# Designing an antibody Fv against a Persephonella phage-related protein

The target is a phage-related protein from Persephonella, possibly just one domain of it. Its site combines strands, an acidic loop and neighbouring helices.

Target: MAEILVLTDDKVYRLYILDSVVKDIDKLKDKRSIKSIKIGIGRLAERIPNKPEQWESIKGCENLFELKIKPYRLACYVKGMDILILHIWRVQKNMSKQKRVDIEKACRIAKEVKDEFEKLVRGI

Starting Fv: VH: EVQLQQSGPELVKPGASVKISCKASGYPSRSFEFNWMKQSPEKSLEWIGEIDMGKGRTTDNQKFKAKATLTVDKSSSTAYMQLKSLTSEDSAVYYCARDTGIYWGQGTSVTVSS VL: DIVLTQSPASLAVSLGQRATISCRASESLDLLFFLLFQWYQQKPGQPPKVLIYAGDILQSGVPARFSGSGSGTDFSLNIHPVEEDDIAMYFCQQRNKRKKTFGGGTKLEIK

Co-folded model of the target and the binder:
Amino acid sequence: MAEILVLTDDKVYRLYILDSVVKDIDKLKDKRSIKSIKIGIGRLAERIPNKPEQWESIKGCENLFELKIKPYRLACYVKGMDILILHIWRVQKNMSKQKRVDIEKACRIAKEVKDEFEKLVRGI
Amino acid sequence: EVQLQQSGPELVKPGASVKISCKASGYPSRSFEFNWMKQSPEKSLEWIGEIDMGKGRTTDNQKFKAKATLTVDKSSSTAYMQLKSLTSEDSAVYYCARDTGIYWGQGTSVTVSS
Amino acid sequence: DIVLTQSPASLAVSLGQRATISCRASESLDLLFFLLFQWYQQKPGQPPKVLIYAGDILQSGVPARFSGSGSGTDFSLNIHPVEEDDIAMYFCQQRNKRKKTFGGGTKLEIK
């Protein structure tokens, strides 16, 4: 079972990440992509983006959003000022089936971790 | 603009206790956590512990568990660190800071003299 | 606890040259360790100031002549070109919320 890890707790938003997502980012091997993802995560801690090309709700999944860092997407579960990064995938052209699979996976993960995450947010 | 203002210098006798304050101002209304550090005269930095302004939950470095007690006053946005049973080895500058290290207090000098 | 070993303890570099400060971790950890790894600069009479966070991301307002790198257990802070304003102590830190540790520090001086 994936573990919820705290990334930052002293910016505007408190950020959390699943250890599985950290491992997936590490597997990218592309230092430039990893750095871009780190910068995007750092910006999210300060402000939720207000442009749809950067941040968009995931339809059908409550409180779930995608953070867009080309060519990657990060699924983010938002509860007030607390944000959990729970899935990462690469967007590929002409791969609508894969895109649907990743959205469904993000929604499933969100359901699996929701109760544990919300307890952490409340400090229970 | 976020600011962390610490209480002034302390000159104390061995065996005494001191209580250092760290007042936060300029924050949004979100809860946050204070971190405490010790910097010895040889400049080494050690993390003492962390306290959550919301519920007062602490995470302590085991080395300092018997030495330091962390508390908060939510209404004044102030964190406190009490150091007890002071010896000359406790003479240092003590800092409060946020977790990312972007915001630090100015430091509080504690001098323990016989 | 993760021990961070900095080297050298003291470094003298000519203006305009390169300074390299090393930090070695007692354990090789995953990307999370790297994400919570940072470098500080401390000038006399001042609190420490973050230069580099997440291992290699430059903090806002820090000059581009500072850079961080590393993997596994070995991390470096690079300053090129060294300027007079860079005379300071430098510390590495891992800031895992549960356990936070600092390197022993490196004093940078101008030759």
């Amino acid at each position: 079972m994936a573990e919820i890890l705290v990334l930052t707790d002293d910016k505007v938003y408190r950020l959390y990440i699943l250890d599985s997502v950290v491992k997936d980012i590490d597997k990218l091997k592309d230092k430039r992509s990893i750095k871009s993802i780190k910068i995007g995560i750092g910006r999210l801690a300060e402000r939720i983006p207000n442009k749809p090309e950067q941040w968009e709700s995931i339809k059908g999944c409550e409180n779930l959003f995608e953070l867009k860092i080309k060519p990657y997407r990060l699924a983010c579960y938002v509860k007030g000022m607390d944000i959990l990064i729970l899935h990462i995938w690469r967007v590929q052209k002409n791969m609508s089936k894969q895109k649907r699979v990743d959205i469904e996976k993000a929604c499933r993960i969100a359901k699996e971790v929701k109760d544990e995450f919300e307890k952490l947010v409340r400090g229970i | 603009e976020v600011q962390l203002q610490q209480s002034g210098p302390e000159l104390v006798k061995p065996g005494a206790s001191v209580k250092i304050s760290c007042k936060a101002s300029g924050y949004p209304s979100r809860s946050f956590e204070f971190n405490w550090m010790k910097q010895s005269p040889e400049k080494s930095l050690e993390w003492i512990g962390e306290i959550d302004m919301g519920k007062g939950r602490t995470t302590d470095n085991q080395k300092f568990k018997a030495k330091a007690t962390l508390t908060v006053d939510k209404s004044s946005s102030t964190a406190y660190m009490q150091l007890k049973s002071l010896t000359s080895e406790d003479s240092a500058v003590y800092y409060c800071a946020r977790d990312t290290g972007i915001y630090w207090g100015q430091g509080t000098s504690v001098t323990v003299s016989s | 606890d993760i021990v961070l070993t900095q080297s050298p303890a003291s470094l003298a570099v000519s203006l305009g040259q390169r300074a390299t400060i090393s930090c070695r971790a007692s354990e090789s950890l995953d990307l999370l360790f790297f994400l919570l790894f940072q470098w500080y600069q401390q000038k006399p009479g001042q609190p420490p100031k973050v230069l580099i966070y997440a291992g290699d991301i430059l903090q806002s307002g820090v000059p581009a002549r500072f850079s961080g790198s590393g993997s596994g257990t070995d991390f470096s802070l690079n300053i090129h070109p060294v300027e007079e304003d860079d005379i300071a102590m430098y510390f590495c830190q891992q800031r895992n919320k549960r356990k936070k540790t600092f390197g022993g520090g490196t004093k940078l001086e101008i030759k």

Residues are numbered sequentially along each chain. Binder residues carry VH or VL, and the rest belong to the target. Every structure and outcome here is a computed prediction, not a laboratory measurement.

Initially, the VH loops gather around D9, D10 and R14, while VL faces L5, L7 and the helices bearing V22 and K38. Each variant is made from the working design, the best so far, and compared with it.

## Variant 1

Does VH R30L + VL F34I + VL K97L gain or lose predicted affinity?

Neither, so the working design stays. VH L30 gives up arginine's hydrogen bonds to the D9 and K11 backbone, and VL I34 no longer grazes K38. The pose shifts, breaking the salt bridge from VH E33 to R14. New contacts may compensate: VL L97 rests against E3 and L5, and VL Q59 hydrogen-bonds to D10.

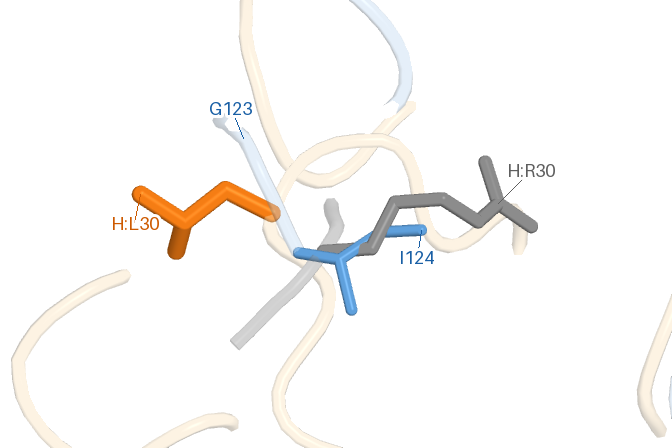
VH R30L near G123 and I124, with the old binder overlaid on the new pose (old side chain gray, new orange, target blue). Here and below, any dashes link polar atoms that lie close in one sampled model; the text follows the consensus of the predictions, so the two can differ.

## Variant 2

Following VH R30K + VH I102F + VL R95K, how does predicted binding compare with the working design?

It is comparable, and nothing is kept. Neither lysine reproduces arginine's backbone hydrogen bonds, to D9 and K11 from VH or to L7 from VL. However, VH F102 lies more fully against K11 and VL F34 settles against K38, perhaps offsetting the loss.

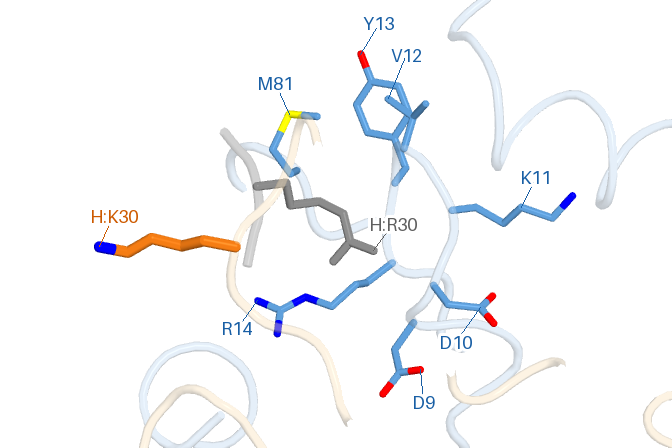
VH R30K beside target residues D9 to R14 and M81.

## Variant 3

Does VH R30L + VL L32Q + VL I57F tighten or loosen the modelled complex?

It loosens it greatly, leaving no reliable pose. VH R30L was tolerated in variant 1, so suspicion falls on VL. There, polar glutamine replaces a leucine covering L5 and V22, and a bulky ring replaces an isoleucine fitted against K35 and K38.

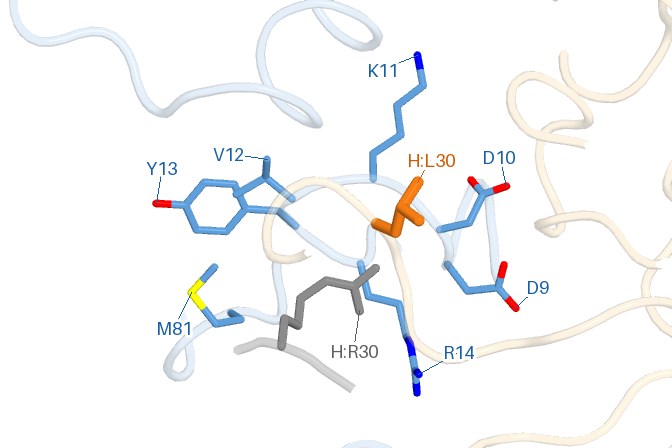
VH R30L near D9, K11, R14 and M81, with the variant overlaid on the earlier pose.

## Variant 4

Would VH E33K + VH T100N + VL I57Y be a predicted gain or loss for binding?

A large loss, with no dependable placement of the Fv. Reversing the charge of VH E33 could turn attraction to R14 into repulsion. The variant also replaces VH T100, which hydrogen-bonds to D10, and again puts a ring at VL 57. Any of these could contribute.

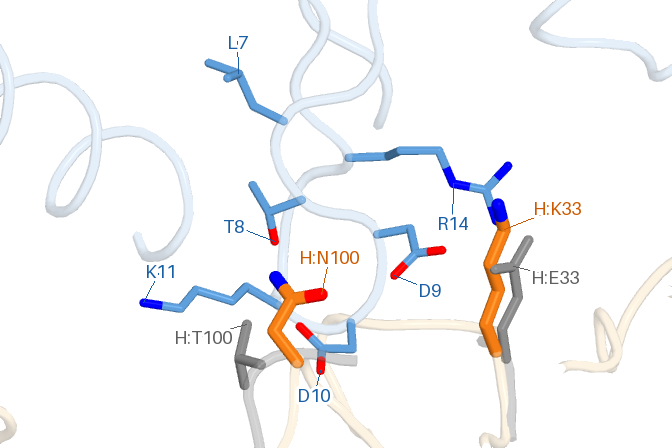
VH T100N + VH E33K near D9, D10 and R14, with the variant overlaid on the earlier pose.

## Variant 5

Suppose VH F32M + VH R98K + VH T100Y were introduced. What would happen to predicted binding?

It would probably weaken sharply, and no convincing complex emerges. VH F32 has no lasting target contact, but VH R98 and VH T100 both lie against D10. Changing them together plausibly disrupts the fit around the acidic loop.

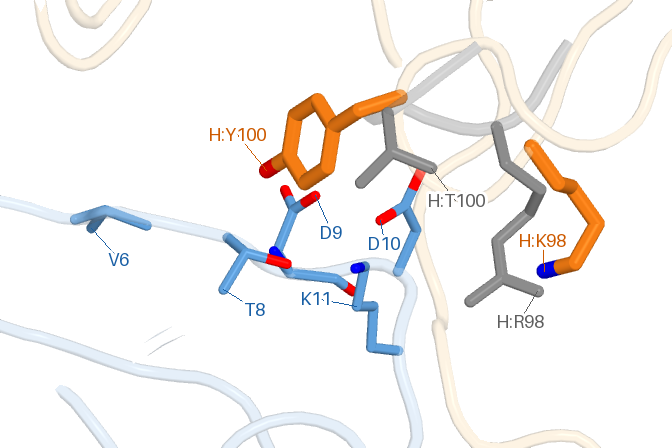
VH T100Y + VH R98K near T8, D9 and D10, with the variant overlaid on the earlier pose.

## Variant 6

Is VH T100N + VL D56Y + VL I57V predicted to gain or lose affinity?

It is predicted to lose a great deal, and its pose is uncertain. Tyrosine cannot replace the salt bridge from VL D56 to K38, and valine offers K35 and K38 less surface than isoleucine. With threonine also replaced beside D10, both chains may lose their footing.

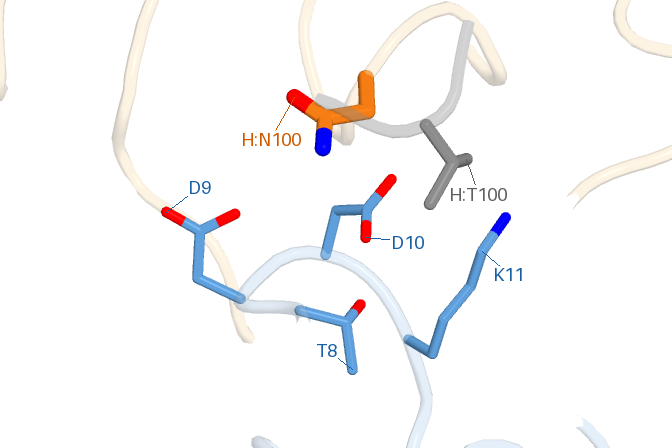
VH T100N beside T8, D9, D10 and K11.

## Variant 7

After VH K55N + VL F34Q + VL K97N, how does modelled binding compare?

It is better, and this becomes the working design. The contacts explain little. VH 55 loses a faint touch on G123, VL 34 still only brushes K38, and VL 97 still has no persistent partner. VL D56 does gain packing against K35. Removing two lysines might also suit a lysine-rich target.

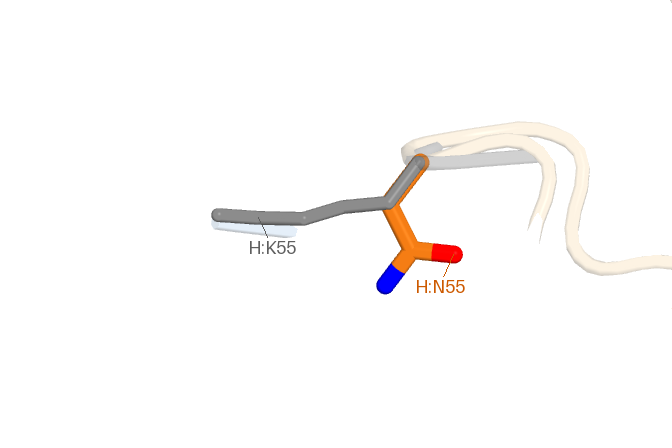
VH K55N, with the old binder overlaid on the new pose and no target residue close enough to draw.

## Variant 8

In the model, does VH S29N + VL L36F + VL N96Y tighten or loosen the complex?

It tightens it markedly, and all three substitutions are carried forward. Where leucine only grazed V6, VL F36 packs against L5 and L7, a natural match between an aromatic ring and hydrophobic strand residues. VH N29 merely brushes M81, and VL Y96 has no stable contact.

Meanwhile, VH R30 trades a salt bridge with D82 for one with D9 and hydrogen-bonds to the D9 and K11 backbone, while VH R98 loses a salt bridge to D10. The new ring is a plausible cause of the gain, but no variant isolates it.

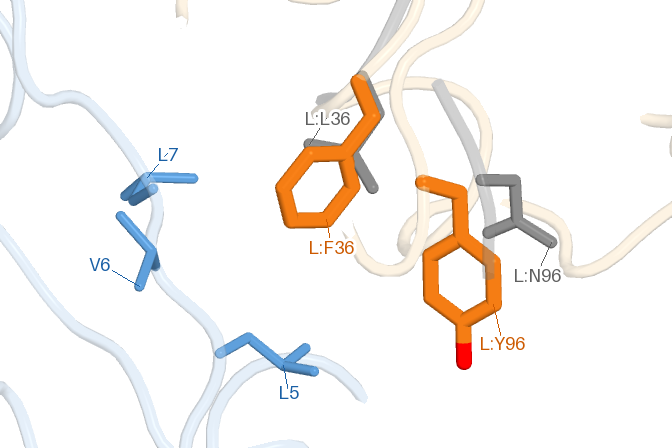
VL L36F + VL N96Y with L5, V6 and L7.

## Variant 9

Would VH R98K + VL L31Y + VL L32Q be a gain or a loss for modelled binding?

A loss, so the working design stands. VL L31 nestled among V22, I25, D26 and I34, whereas tyrosine lies against K23 in a shifted pose. VL Q32 leaves V22 for D26. VH K98 keeps the salt bridge to D9 but not the backbone hydrogen bond, and VH R30 loses its bonds to the loop. Uncovering the hydrophobic helix patch is a likely cost.

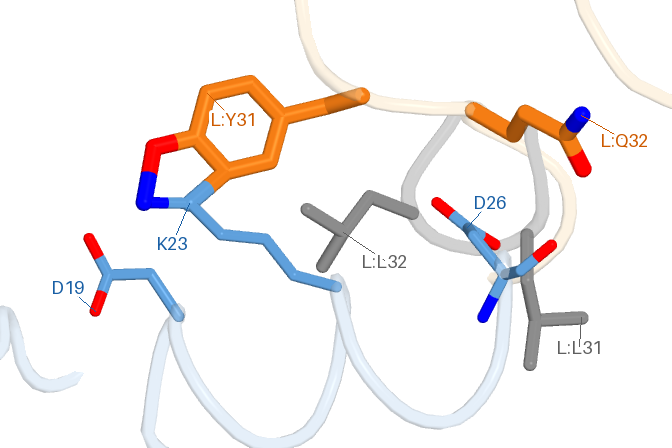
VL L31Y + VL L32Q near D19, K23 and D26, with the old binder overlaid on the new pose.

## Variant 10

If VH N29L + VL D30N + VL R95L were introduced, what would the model expect of binding?

Much weaker binding, with no trustworthy pose. Neutralizing VL D30 should ease repulsion from D26, and VH N29 had little contact to lose. Leucine at VL 95, however, cannot donate a side-chain hydrogen bond to the L7 backbone. Variant 2 lost that bond without harm, so it is at most a partial explanation.

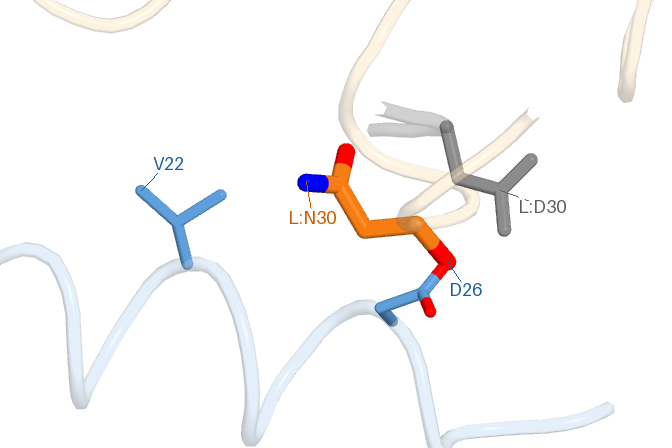
VL D30N beside V22 and D26.

## Variant 11

Does VH T100F + VH Y103H + VL R98I gain or lose computed affinity?

Neither, and it is not adopted. VH F100 rests on T8 and K11 and drops threonine's hydrogen bonds to D10, but VH H103 now bonds to D10, where tyrosine only packed. That handover may be why a ring is tolerated here. VL I98 removes a positive charge near R14, while VH R30 loses its bonds to D9 and K11.

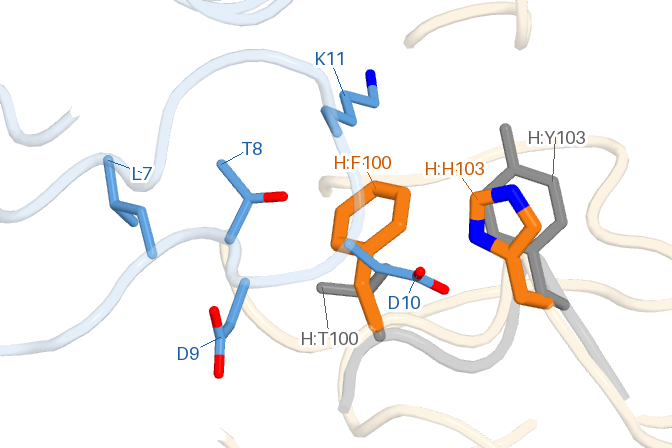
VH T100F + VH Y103H beside target residues L7 to K11.

## Variant 12

Following VH N29Q + VH R30L + VL D56G, how does predicted binding compare?

It is far worse, and the model finds no secure pose. VH N29 only grazed M81, but leucine cannot form the bonds of VH R30 to D9 and K11. Glycine removes the side chain of VL D56, which paired with K38 and lay against K35. Since VH R30L was once tolerated, VL D56G is suspect, although the background has changed.

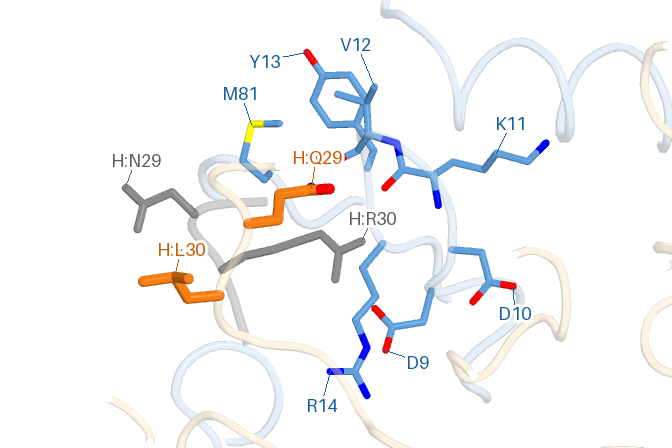
VH R30L + VH N29Q near D9, K11, R14 and M81, with the variant overlaid on the earlier pose.

## Variant 13

Does VH F32Y + VL L32R + VL F36Y tighten or loosen the predicted complex?

Neither, so the working design remains. VL R32 exchanges packing on V22 for a salt bridge with D19, though it sits near the like-charged K23. VL Y36 moves from L5 and L7 to V6, hydrogen-bonding to its backbone. VH Y32 stays peripheral, and VH R30 loses its bonds to D9. New polar contacts seem to balance what is lost.

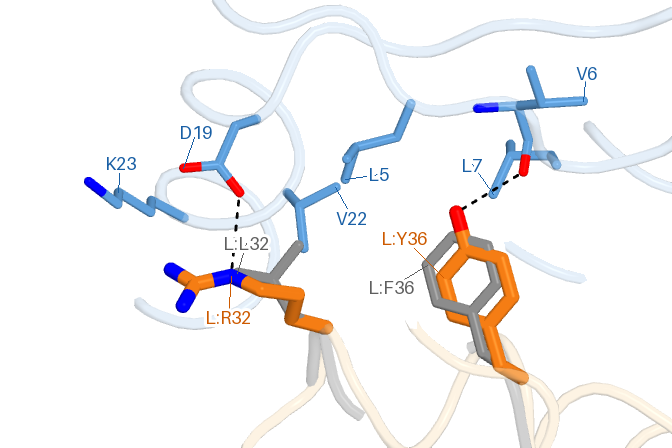
VL L32R + VL F36Y with L5, V6, L7, D19, V22 and K23.

## Variant 14

Would VH R30E + VH D99R + VH T100K be a computed gain or loss for binding?

A large loss, even though positive charges might seem to suit an acidic loop. VH R99 moves from D9 to D10 and forms its salt bridge with E46, while VH K100 holds D10 only through its backbone. VH E30, now the same charge as D9, disengages. VH E33 and VH R98 also lose bonds to D9, suggesting that this network depends on geometry as well as charge.

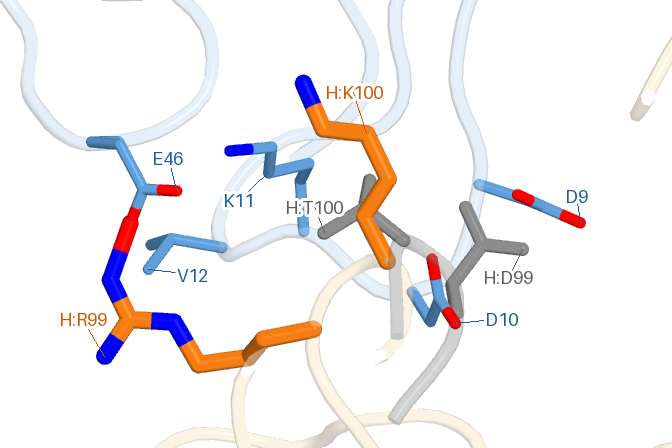
VH T100K + VH D99R near D9, D10 and E46, with the old binder overlaid on the new pose.

## Variant 15

Suppose VH E33L + VL L31G + VL R95S were made. How would predicted binding respond?

It would probably fall steeply. VH L33 keeps its backbone hydrogen bond to D9 but cannot pair with R14. VL G31 has no side chain to fill the patch around V22, I25 and I34, and VL S95 loses the bond to L7. The damage probably accumulates across the site.

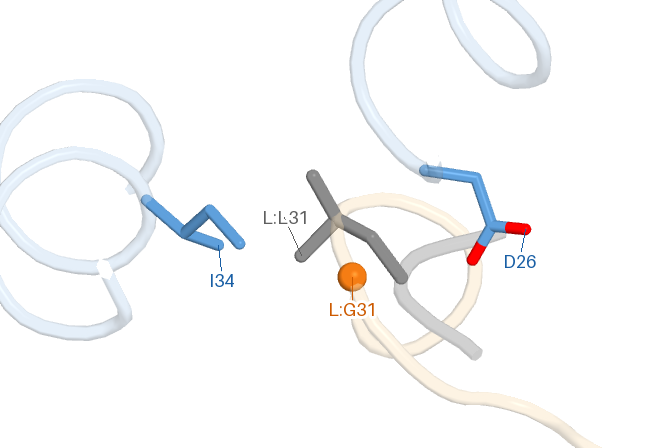
VL L31G near D26 and I34, with the old binder overlaid on the new pose.

## Variant 16

Does VH T100L + VH I102W + VL L31K gain or lose affinity in the model?

It loses predicted affinity and is set aside. VH L100 keeps its packing and backbone bond but lacks threonine's hydroxyl for D10. VH W102 still lies against D10 and K11 but loses its backbone bond, and VH Y103 leaves D10. VL K31 abandons the helix patch, which probably suits a charged side chain poorly.

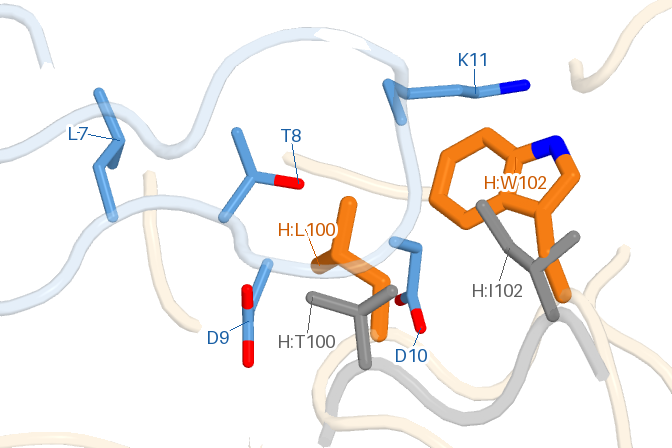
VH T100L + VH I102W beside target residues L7 to K11.

## What the predictions favor

The best design is variant 8, carrying VH S29N + VH K55N + VL F34Q + VL L36F + VL N96Y + VL K97N. Its predicted binding is far better than the starting design's, and its interface is modelled with confidence.

Final Fv: VH: EVQLQQSGPELVKPGASVKISCKASGYPNRSFEFNWMKQSPEKSLEWIGEIDMGNGRTTDNQKFKAKATLTVDKSSSTAYMQLKSLTSEDSAVYYCARDTGIYWGQGTSVTVSS VL: DIVLTQSPASLAVSLGQRATISCRASESLDLLFQLFFQWYQQKPGQPPKVLIYAGDILQSGVPARFSGSGSGTDFSLNIHPVEEDDIAMYFCQQRYNRKKTFGGGTKLEIK

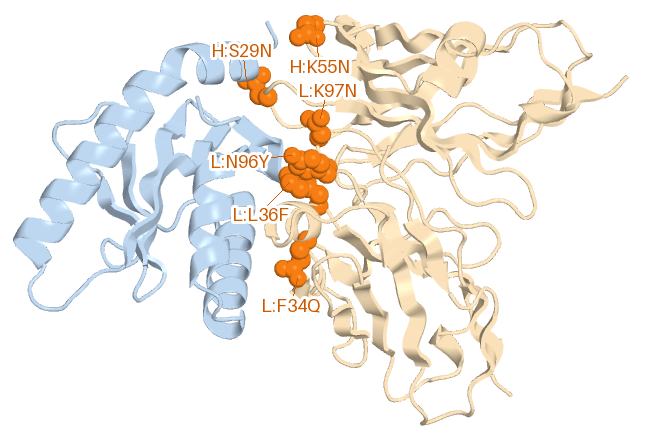
The final complex, with the target pale blue, the binder pale orange and side chains changed from the start as orange spheres.

Because substitutions came in groups, each positional preference is an inference. At D9 and D10, the predictions favor precisely placed hydrogen-bond donors: VH R98, the backbone of CDR-H3, and a side chain such as VH T100 or perhaps histidine at VH 103. VH R30 reinforces this network, though its bonds can be lost without a net penalty.

On the hydrophobic surfaces, they favor leucine at VL 31 against V22, I25 and I34, and an aromatic ring at VL 36 by the L5 to L7 strand. Around K35 and K38, they favor isoleucine at VL 57 and an acid at VL 56. Another acid, VH E33, suits R14, and VL 95 appears to prefer a long, basic side chain.

The changes to avoid are removing those acids, resizing VL I57, replacing VL L31, or giving up hydrogen bonds to D10 with nothing to take their place.